The target was a DUF6514 family protein from Candidatus Pseudoruminococcus, possibly a single domain of it: MKHYSITVTELYDDELKQLTIYGIEYSNGERKLVITDITEDYKRLKRLVDLCNELELEVSQLNDVVEDFLSE

The starting binder was a 125-residue nanobody (VHH): QVQLVESGGGSVQAGGSLRLSCAASGSTSSLNTMGWFRQAPGKEREGVAALGTGLGSTYYADSVKGRFTVSLDNAKNTVYLQMNSLKPEDTALYYCAADEYIHRNWYRPGRWKYWGQGTQVTVSA

Predicted structure:
């Protein structure tokens, strides 16, 4: 069962035209949590999200996983 | 609709402490983050600290890390900012903010939906 998905935010930067930035949504039907503005790198984030679903990551660990992702 | 009310501002000598409070009312069940911004005269509003209410995650500006602590009382829907070792550079109008999503770019004021009216903090040498 897949609880994690990618979110998409379209921003307009004063210096740039359009910026697409991705985040993660968790949902199990009872609880929903969204972390936006993680990265512009879709493929790298998708690999993380696929792993989170394969390993059935507990949502309590999500913030630590995102911070580790960003420190690479 | 969410209303945010700040309190606890005032004047203090350098090295002193203050504790700010921000009480949220209205449709608060939709909130997943609360935080603090500040604006000194002639400067842009900057992020100070933020807390992801659903995960308990905390974020701090480098300039306040180790001196300021953000915390939450879920029962009262109230976020606090404990400010220790205050410096004249901390003088500013402090705003409470809240939003439905945790923004990893938490320090950008344009990402936040709800704002309080601000409380003044003045630190004298």
């Amino acid at each position: 069962m897949k609880h994690y998905s990618i979110t998409v935010t379209e921003l307009y930067d004063d210096e740039l035209k359009q910026l697409t930035i991705y985040g993660i949504e968790y949902s199990n039907g009872e609880r929903k949590l969204v972390i936006t503005d993680i990265t512009e790198d879709y493929k790298r984030l998708k690999r993380l999200v696929d792993l989170c679903n394969e390993l059935e990551l507990e949502v309590s660990q999500l913030n630590d996983v995102v911070e580790d992702f960003l420190s690479e | 609709q969410v209303q945010l009310v700040e309190s606890g501002g005032g004047s203090v000598q350098a090295g002193g402490s203050l504790r700010l409070s921000c009480a949220a009312s209205g449709s608060t069940s939709s909130l997943n983050t609360m935080g603090w911004f500040r604006q000194a005269p002639g400067k842009e509003r900057e992020g100070v600290a933020a807390l992801g209410t659903g995960l308990g995650s905390t974020y701090y500006a480098d300039s306040v890390k180790g001196r300021f602590t953000v915390s939450l009382d879920n029962a009262k829907n109230t976020v606090y900012l404990q400010m220790n070792s205050l410096k004249p550079e901390d003088t500013a109008l402090y705003y409470c903010a809240a939003d439905e999503y945790i923004h990893r770019n938490w320090y950008r004021p344009g990402r936040w939906k709800y704002w309080g009216q601000g409380t003044q903090v003045t630190v004298s040498a």

Residues are numbered sequentially along each chain, not by an antibody scheme. The structures were computed rather than measured, so every effect on binding should be read as a prediction.

The site combined a target strand running through Leu33, Val34, Ile35 and Thr36, the loop residues Arg31 and Asp37 at either end, and a helical surface bearing Asn63, Glu67 and Leu70. The binder's CDR3 lay along the strand, with Ile102 and Arg104 pairing with it backbone to backbone, while Arg104 and Arg111 formed salt bridges to target Glu67 and Asp37, respectively. CDR2 reached the target's Arg31, Leu33 and Asn63. Each round altered the working design, meaning the best one so far, which at first was the starting nanobody.

## Round 1: positions 55, 57 and 59

Against the working design, the CDR2 variant with Leu55→Pro, Ser57→Phe and Tyr59→Met was predicted to lose heavily on affinity. Leu55 had rested on target Leu33, Ser57 had touched target Asn63, and Tyr59 had hydrogen-bonded to that asparagine. The variant could not be placed reliably on the target. Proline restricts the backbone and the other replacements lack hydroxyls, but no single cause could be assigned. All three were discarded.

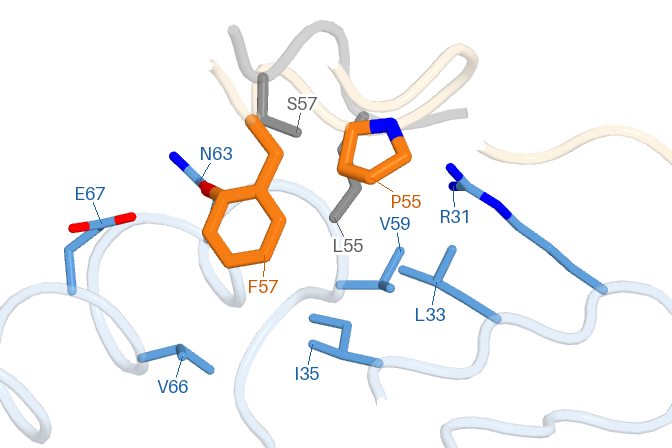
Leu55→Pro and Ser57→Phe near target Leu33, Val59 and Asn63, with old side chains in gray, new ones in orange and target residues in blue. Here and below, any dashes link polar atoms that lie close in one sampled model; the text goes by what most predictions agree on, which may be fewer bonds.

## Round 2: positions 57, 105 and 111

Checked in silico, Ser57→Gly in CDR2 with Asn105→Ser and Arg111→Leu in CDR3 looked like a downgrade. Besides the Ser57 contact, the binder had used Asn105 to touch target Asp37, and Arg111 to pair with that acid and lean on target Leu11. No dependable complex emerged. Leucine cannot form a salt bridge, a plausible but unisolated cause, and the set was dropped.

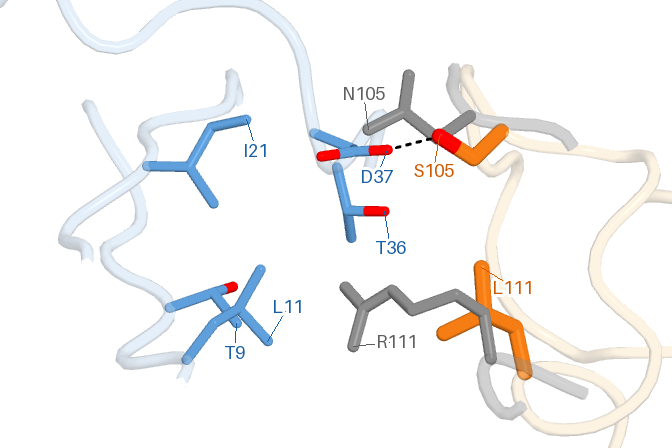
Arg111→Leu and Asn105→Ser near target Leu11, Thr36 and Asp37.

## Round 3: position 54

Were the binder to carry Gly54→Trp in CDR2, its affinity was expected to rise. Glycine had offered only a backbone hydrogen bond to target Arg31, whereas tryptophan packed against the target's Tyr26, Arg31 and Leu33. Binder Asn32 also reached Leu33, although Ser57 and Tyr59 lost hold of target Asn63. A broad ring can cover both a leucine and the hydrocarbon stem of an arginine, which probably outweighed those losses. Trp54 entered the working design.

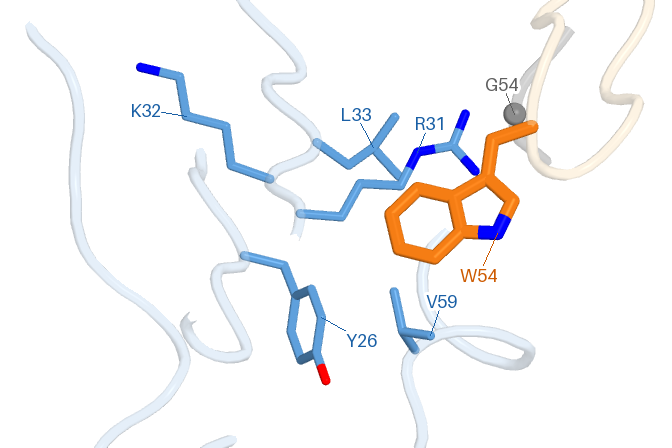
Gly54→Trp beside target Tyr26, Arg31 and Leu33.

## Round 4: position 55

The Leu55→Ser variant was predicted to bind much more weakly than the working design. This CDR2 leucine now sat against target Leu33 and Val59, and with serine the binding mode became uncertain. A small polar side chain presumably left that greasy patch uncovered. Leucine stayed.

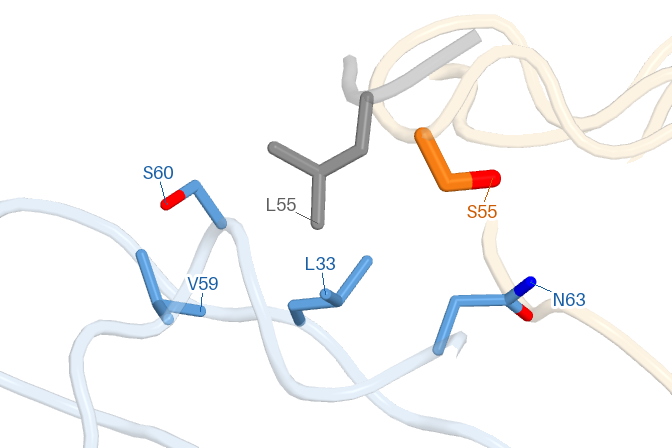
Leu55→Ser near target Leu33 and Val59.

## Round 5: position 55

Against the working design, the Leu55→Tyr variant lost on predicted affinity. Tyrosine kept the contact with target Val59 and added Ser60, but left Leu33, while binder Tyr59 regained its hydrogen bond to target Asn63. In this setting the ring seemed to trade useful hydrophobic packing on the strand for less valuable contacts on the helix. It was not adopted.

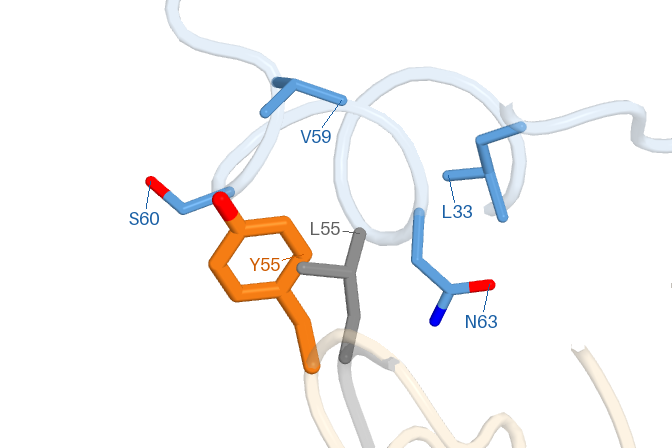
Leu55→Tyr among target Leu33, Val59 and Ser60.

## Round 6: positions 54, 101 and 103

Checked in silico, Trp54→Gln in CDR2 with Tyr101→Ile and His103→Thr in CDR3 looked like a severe downgrade. Trp54 had covered the surface around target Leu33, Tyr101 had lain on target Val34 and Thr36, and His103 had hydrogen-bonded to Thr36. With all these rings gone, the model found no convincing fit. Their separate costs were unknown, and the originals were kept.

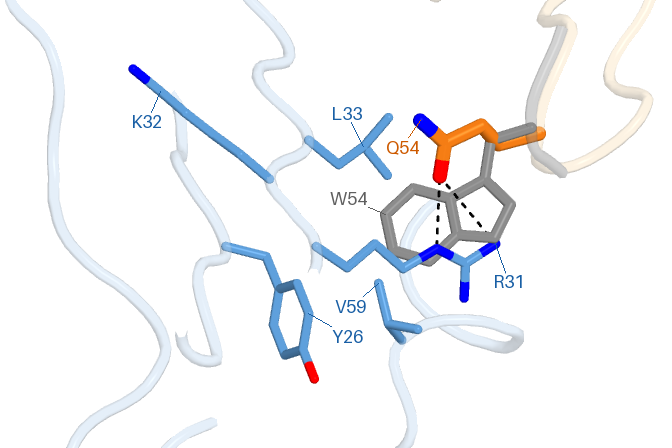
Trp54→Gln near target Tyr26, Arg31 and Leu33.

## Round 7: positions 33, 52 and 55

Were the binder to carry Thr33→Ser in CDR1 with Gly52→Ala and Leu55→Tyr in CDR2, its affinity was expected to rise sharply. Binder positions 33 and 52 made no lasting target contact before or after. Yet Tyr55 now packed on the target's Leu33, Ser60 and Asn63 and hydrogen-bonded to the backbone of Val59, bridging strand and helix. Binder Trp54 shifted from target Tyr26 to Ser60, Tyr59 bonded to target Glu67, and His103 settled against target Thr36, while Asn32 and Ile102 lost touch with target Leu33.

The same tyrosine had been unfavorable in round 5, so one or both accompanying substitutions probably reshaped the loops to accommodate it. All three were carried forward.

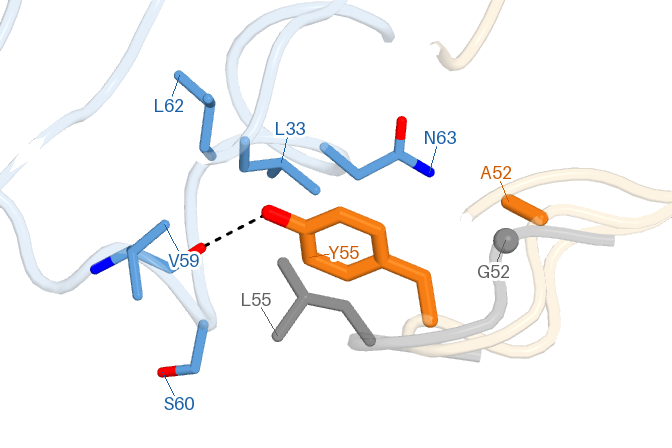
Leu55→Tyr and Gly52→Ala near target Leu33, Val59, Ser60 and Asn63.

## Round 8: position 103

The His103→Gln variant was predicted to bind far more weakly than the working design. In CDR3, histidine had both packed on target Thr36 and hydrogen-bonded to it. Glutamine only grazed Thr36 and Asp37, and a backbone bond gained from binder Ile102 to Thr36 did not compensate. A compact ring likely held its polar atoms in place better than a flexible amide could. His103 remained.

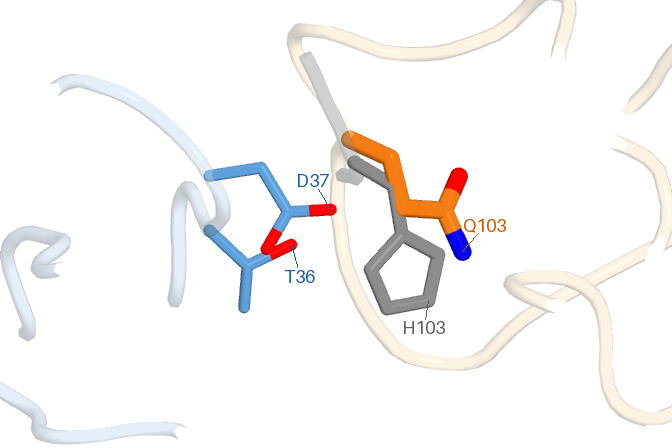
His103→Gln beside target Thr36 and Asp37.

## Round 9: position 59

Against the working design, the Tyr59→Gly variant tied on predicted affinity. Removing this CDR2 side chain erased its hydrogen bond to target Glu67, while binder Arg104 picked up packing on target Thr36. The bond may have been worth little, since water competes well for exposed polar groups. With no gain, tyrosine stayed.

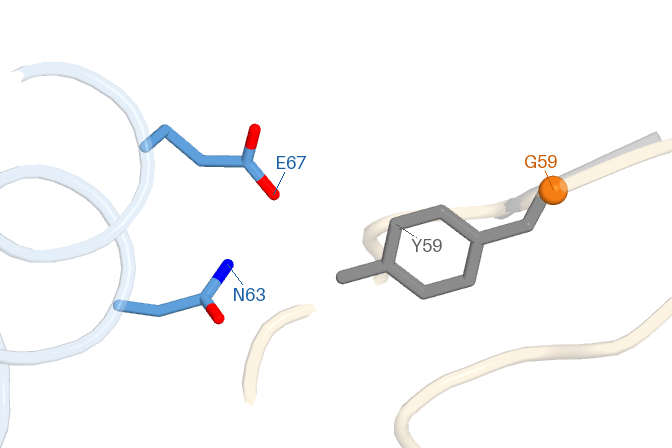
Tyr59→Gly near target Asn63 and Glu67.

## Round 10: position 55

Checked in silico, the reversion Tyr55→Leu looked like a major downgrade. Leucine touched only target Leu33, giving up the helix contacts at Val59, Ser60 and Asn63. Binder Trp54 slid from target Ser60 back to Tyr26, and other earlier contacts returned. This isolated the tyrosine's contribution: with binder Ser33 and Ala52 present, it was strongly preferred, probably because it could span strand and helix. It was retained.

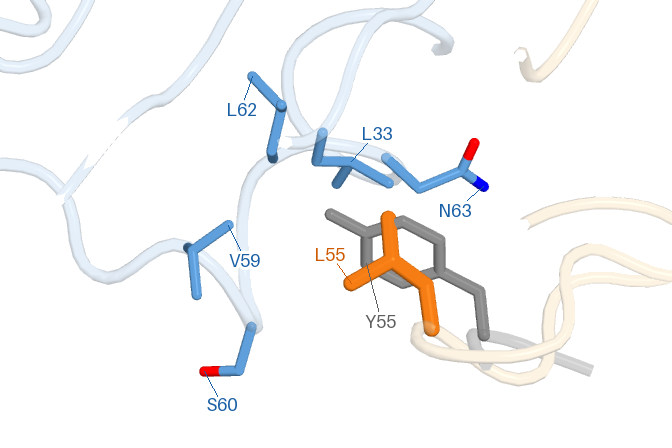
Tyr55→Leu among target Leu33, Val59, Ser60 and Asn63.

## Round 11: positions 103, 105 and 111

Were the binder to carry His103→Asn, Asn105→Arg and Arg111→Ser in CDR3, its affinity was expected to fall steeply. The original residues had gathered around target Thr36 and Asp37, with Arg111 hydrogen-bonding to the first and forming a salt bridge to the second. The variant had no trustworthy docked structure. Moving the positive charge to position 105 evidently did not rescue the combination, which was set aside.

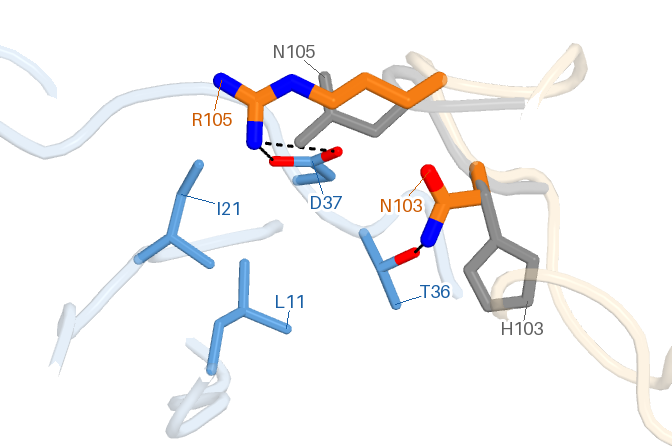
Asn105→Arg and His103→Asn near target Thr36 and Asp37.

## Round 12: position 105

The Asn105→Ser variant was predicted to bind more strongly than the working design. Asparagine had merely rested against target Asp37, while serine kept that contact and added a hydrogen bond. Its short hydroxyl side chain appeared well placed to donate to the carboxylate. Ser105 joined the working design. It had also been in the losing set of round 2, showing how a group can conceal a useful member.

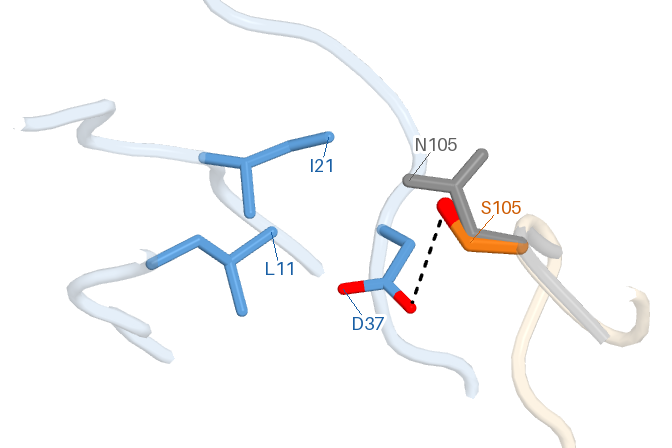
Asn105→Ser beside target Asp37.

## Round 13: positions 59, 103 and 104

Against the working design, the variant with Tyr59→Leu in CDR2 and His103→Lys and Arg104→Glu in CDR3 lost badly on predicted affinity. Tyr59 had bonded to target Glu67 and His103 to target Thr36. Arg104 had packed on the target's Ile35, Asp37, Ile38 and Leu70 while pairing with Glu67. No reliable pose was obtained. Placing an acid between target acids was probably repulsive, though the loss of His103 could also account for the result. None was kept.

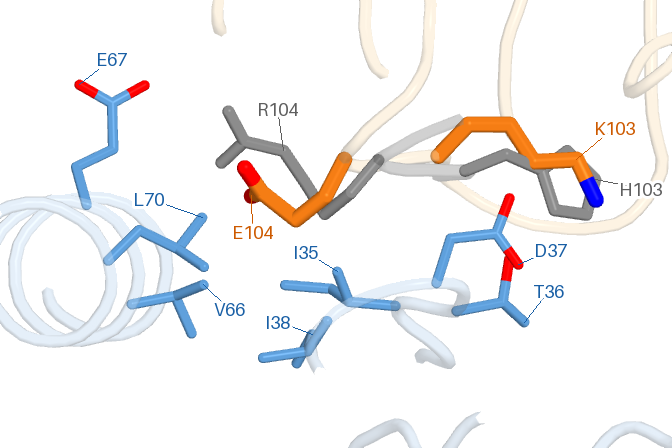
Arg104→Glu and His103→Lys near target Thr36, Asp37, Glu67 and Leu70.

## Round 14: position 55

Checked in silico, Tyr55→Gly looked like a large downgrade. Glycine made no steady contact where the ring had joined target Leu33 to the helix, and binder Trp54 lost its packing on target Arg31. Binder Asn32 returned to Leu33, apparently a poor replacement for so much covered surface. Tyr55 stayed.

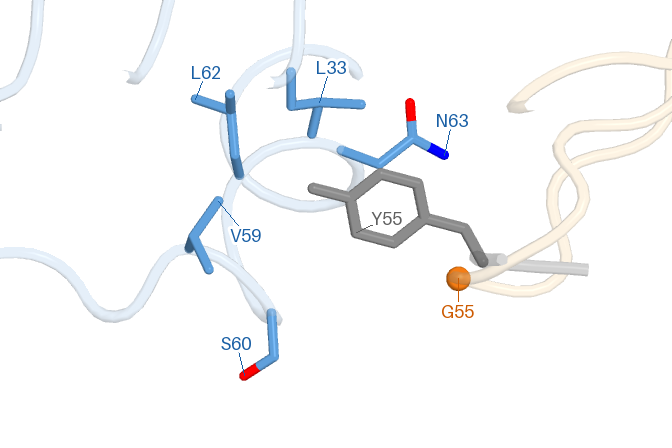
Tyr55→Gly near target Leu33, Val59, Ser60 and Asn63.

## Round 15: positions 32, 54 and 111

Were the binder to carry Asn32→Leu in CDR1, Trp54→Tyr in CDR2 and Arg111→Lys in CDR3, its affinity was expected to hold steady. Leu32 packed on target Leu33, which asparagine had only brushed. Tyr54 kept most of tryptophan's packing, losing target Val59 but hydrogen-bonding to Arg31. Lys111 preserved the salt bridge to target Asp37 but gave up Leu11 and Thr36. Keeping an aromatic ring and a positive charge may have sufficed, or gains and losses may have cancelled. The working design was unchanged.

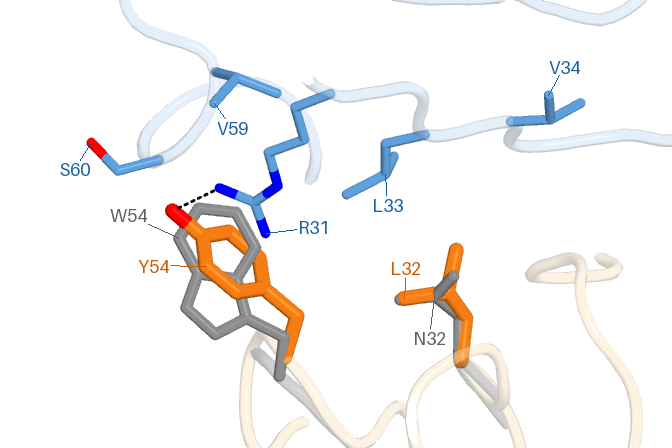
Trp54→Tyr and Asn32→Leu near target Arg31, Leu33, Val59 and Ser60.

## Round 16: position 34

The Met34→Val variant was predicted to bind on par with the working design. Neither side chain at this CDR1 position engaged the target, consistent with the neutral result. Methionine was kept.

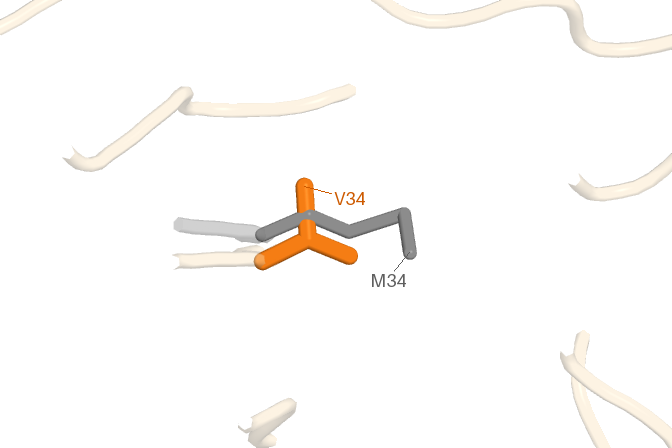
Met34→Val in the binder, with no target residue close enough to be drawn.

## Round 17: position 102

Against the working design, the Ile102→Met variant lost heavily on predicted affinity. The CDR3 backbone still bonded to target Val34 and Thr36, but the side chain no longer packed on Ile35. Binder Trp54 also lost target Ser60, and Arg104 lost target Ile38. Isoleucine branches close to the backbone and favors an extended strand, so it probably braced the interface better than flexible methionine. It remained.

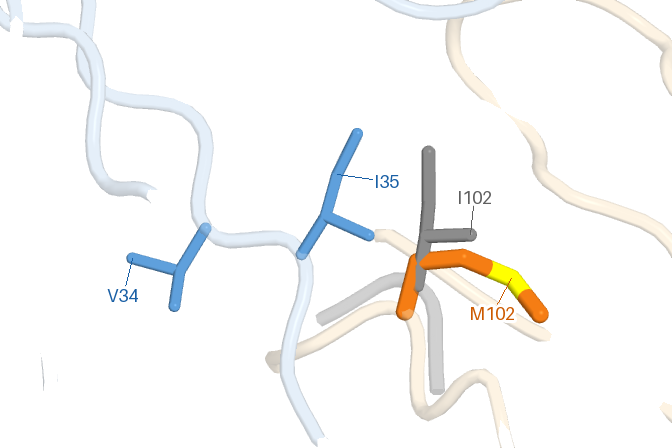
Ile102→Met beside target Val34 and Ile35.

## Round 18: position 59

Checked in silico, Tyr59→Arg looked like a downgrade. The CDR2 hydrogen bond to target Glu67 became a salt bridge, and binder Asn32, Arg104 and Ser105 gained contacts, while Arg111 lost its bond to target Thr36. These changes did not clearly explain the decline. Since glycine had been tolerated, the cost more likely came from adding arginine, perhaps because binder Arg104 already paired with Glu67. Tyrosine was retained.

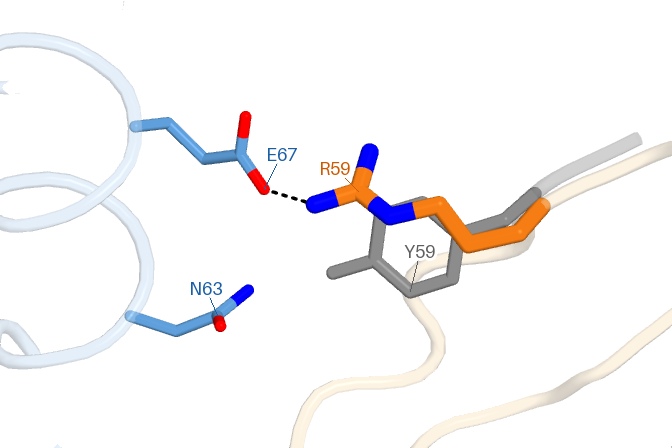
Tyr59→Arg near target Asn63 and Glu67.

## Round 19: position 57

Were the binder to carry Ser57→Ala in CDR2, its affinity was expected to stay about level. Serine had by now formed a hydrogen bond to target Asn63, which alanine scarcely reached. That bond apparently contributed little, and serine was left in place.

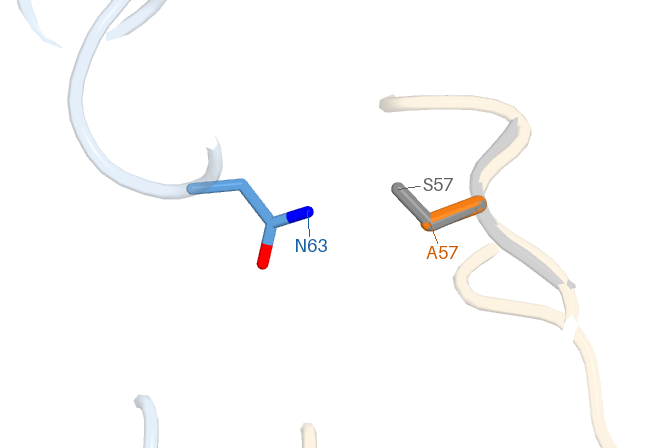
Ser57→Ala beside target Asn63.

## The resulting design

The best design overall was the one from round 12: QVQLVESGGGSVQAGGSLRLSCAASGSTSSLNSMGWFRQAPGKEREGVAALATWYGSTYYADSVKGRFTVSLDNAKNTVYLQMNSLKPEDTALYYCAADEYIHRSWYRPGRWKYWGQGTQVTVSA

It carried Thr33→Ser, Gly52→Ala, Gly54→Trp, Leu55→Tyr and Asn105→Ser. Its interface was modeled with confidence, and it was predicted to bind far better than the starting nanobody.

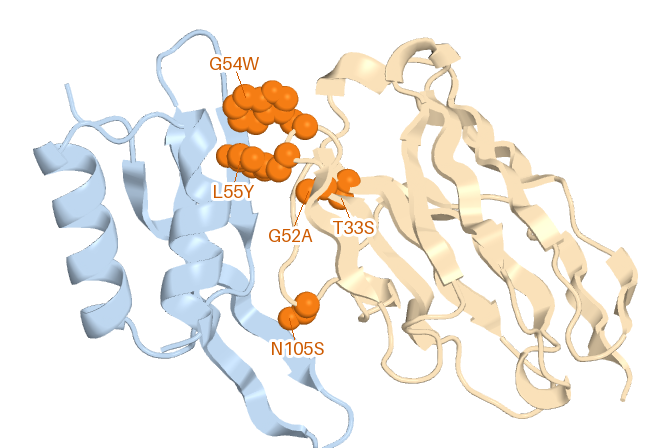
The whole final complex, with the target in pale blue, the binder in pale orange and side chains that differ from the start as orange spheres.

## What this target wants from a binder

In CDR2, the predictions favored large aromatic side chains over the patch formed by the target's Arg31, Leu33, Val59 and Ser60. Tryptophan suited binder position 54, and tyrosine was tolerated there in one combination. Tyrosine was best at 55, but only once the binder also carried Ser33 and Ala52, whose separate roles were unresolved.

In CDR3, they favored backbone pairing with the target strand, supported by branched Ile102 on target Ile35, the His103 ring on target Thr36, and a small hydrogen-bond donor, Ser105, at target Asp37. Tyr101 on the strand and the positive charges at 104 and 111, facing target Glu67 and Asp37, appeared worth keeping, although none was tested alone.

The predictions argued against small residues at binder position 55, methionine at 102, glutamine at 103 and arginine at 59. The hydrogen bonds from binder Ser57 and Tyr59 were each dispensable, so the modeled preference was for close packing across strand and helix, with well-placed polar partners for target Thr36 and Asp37.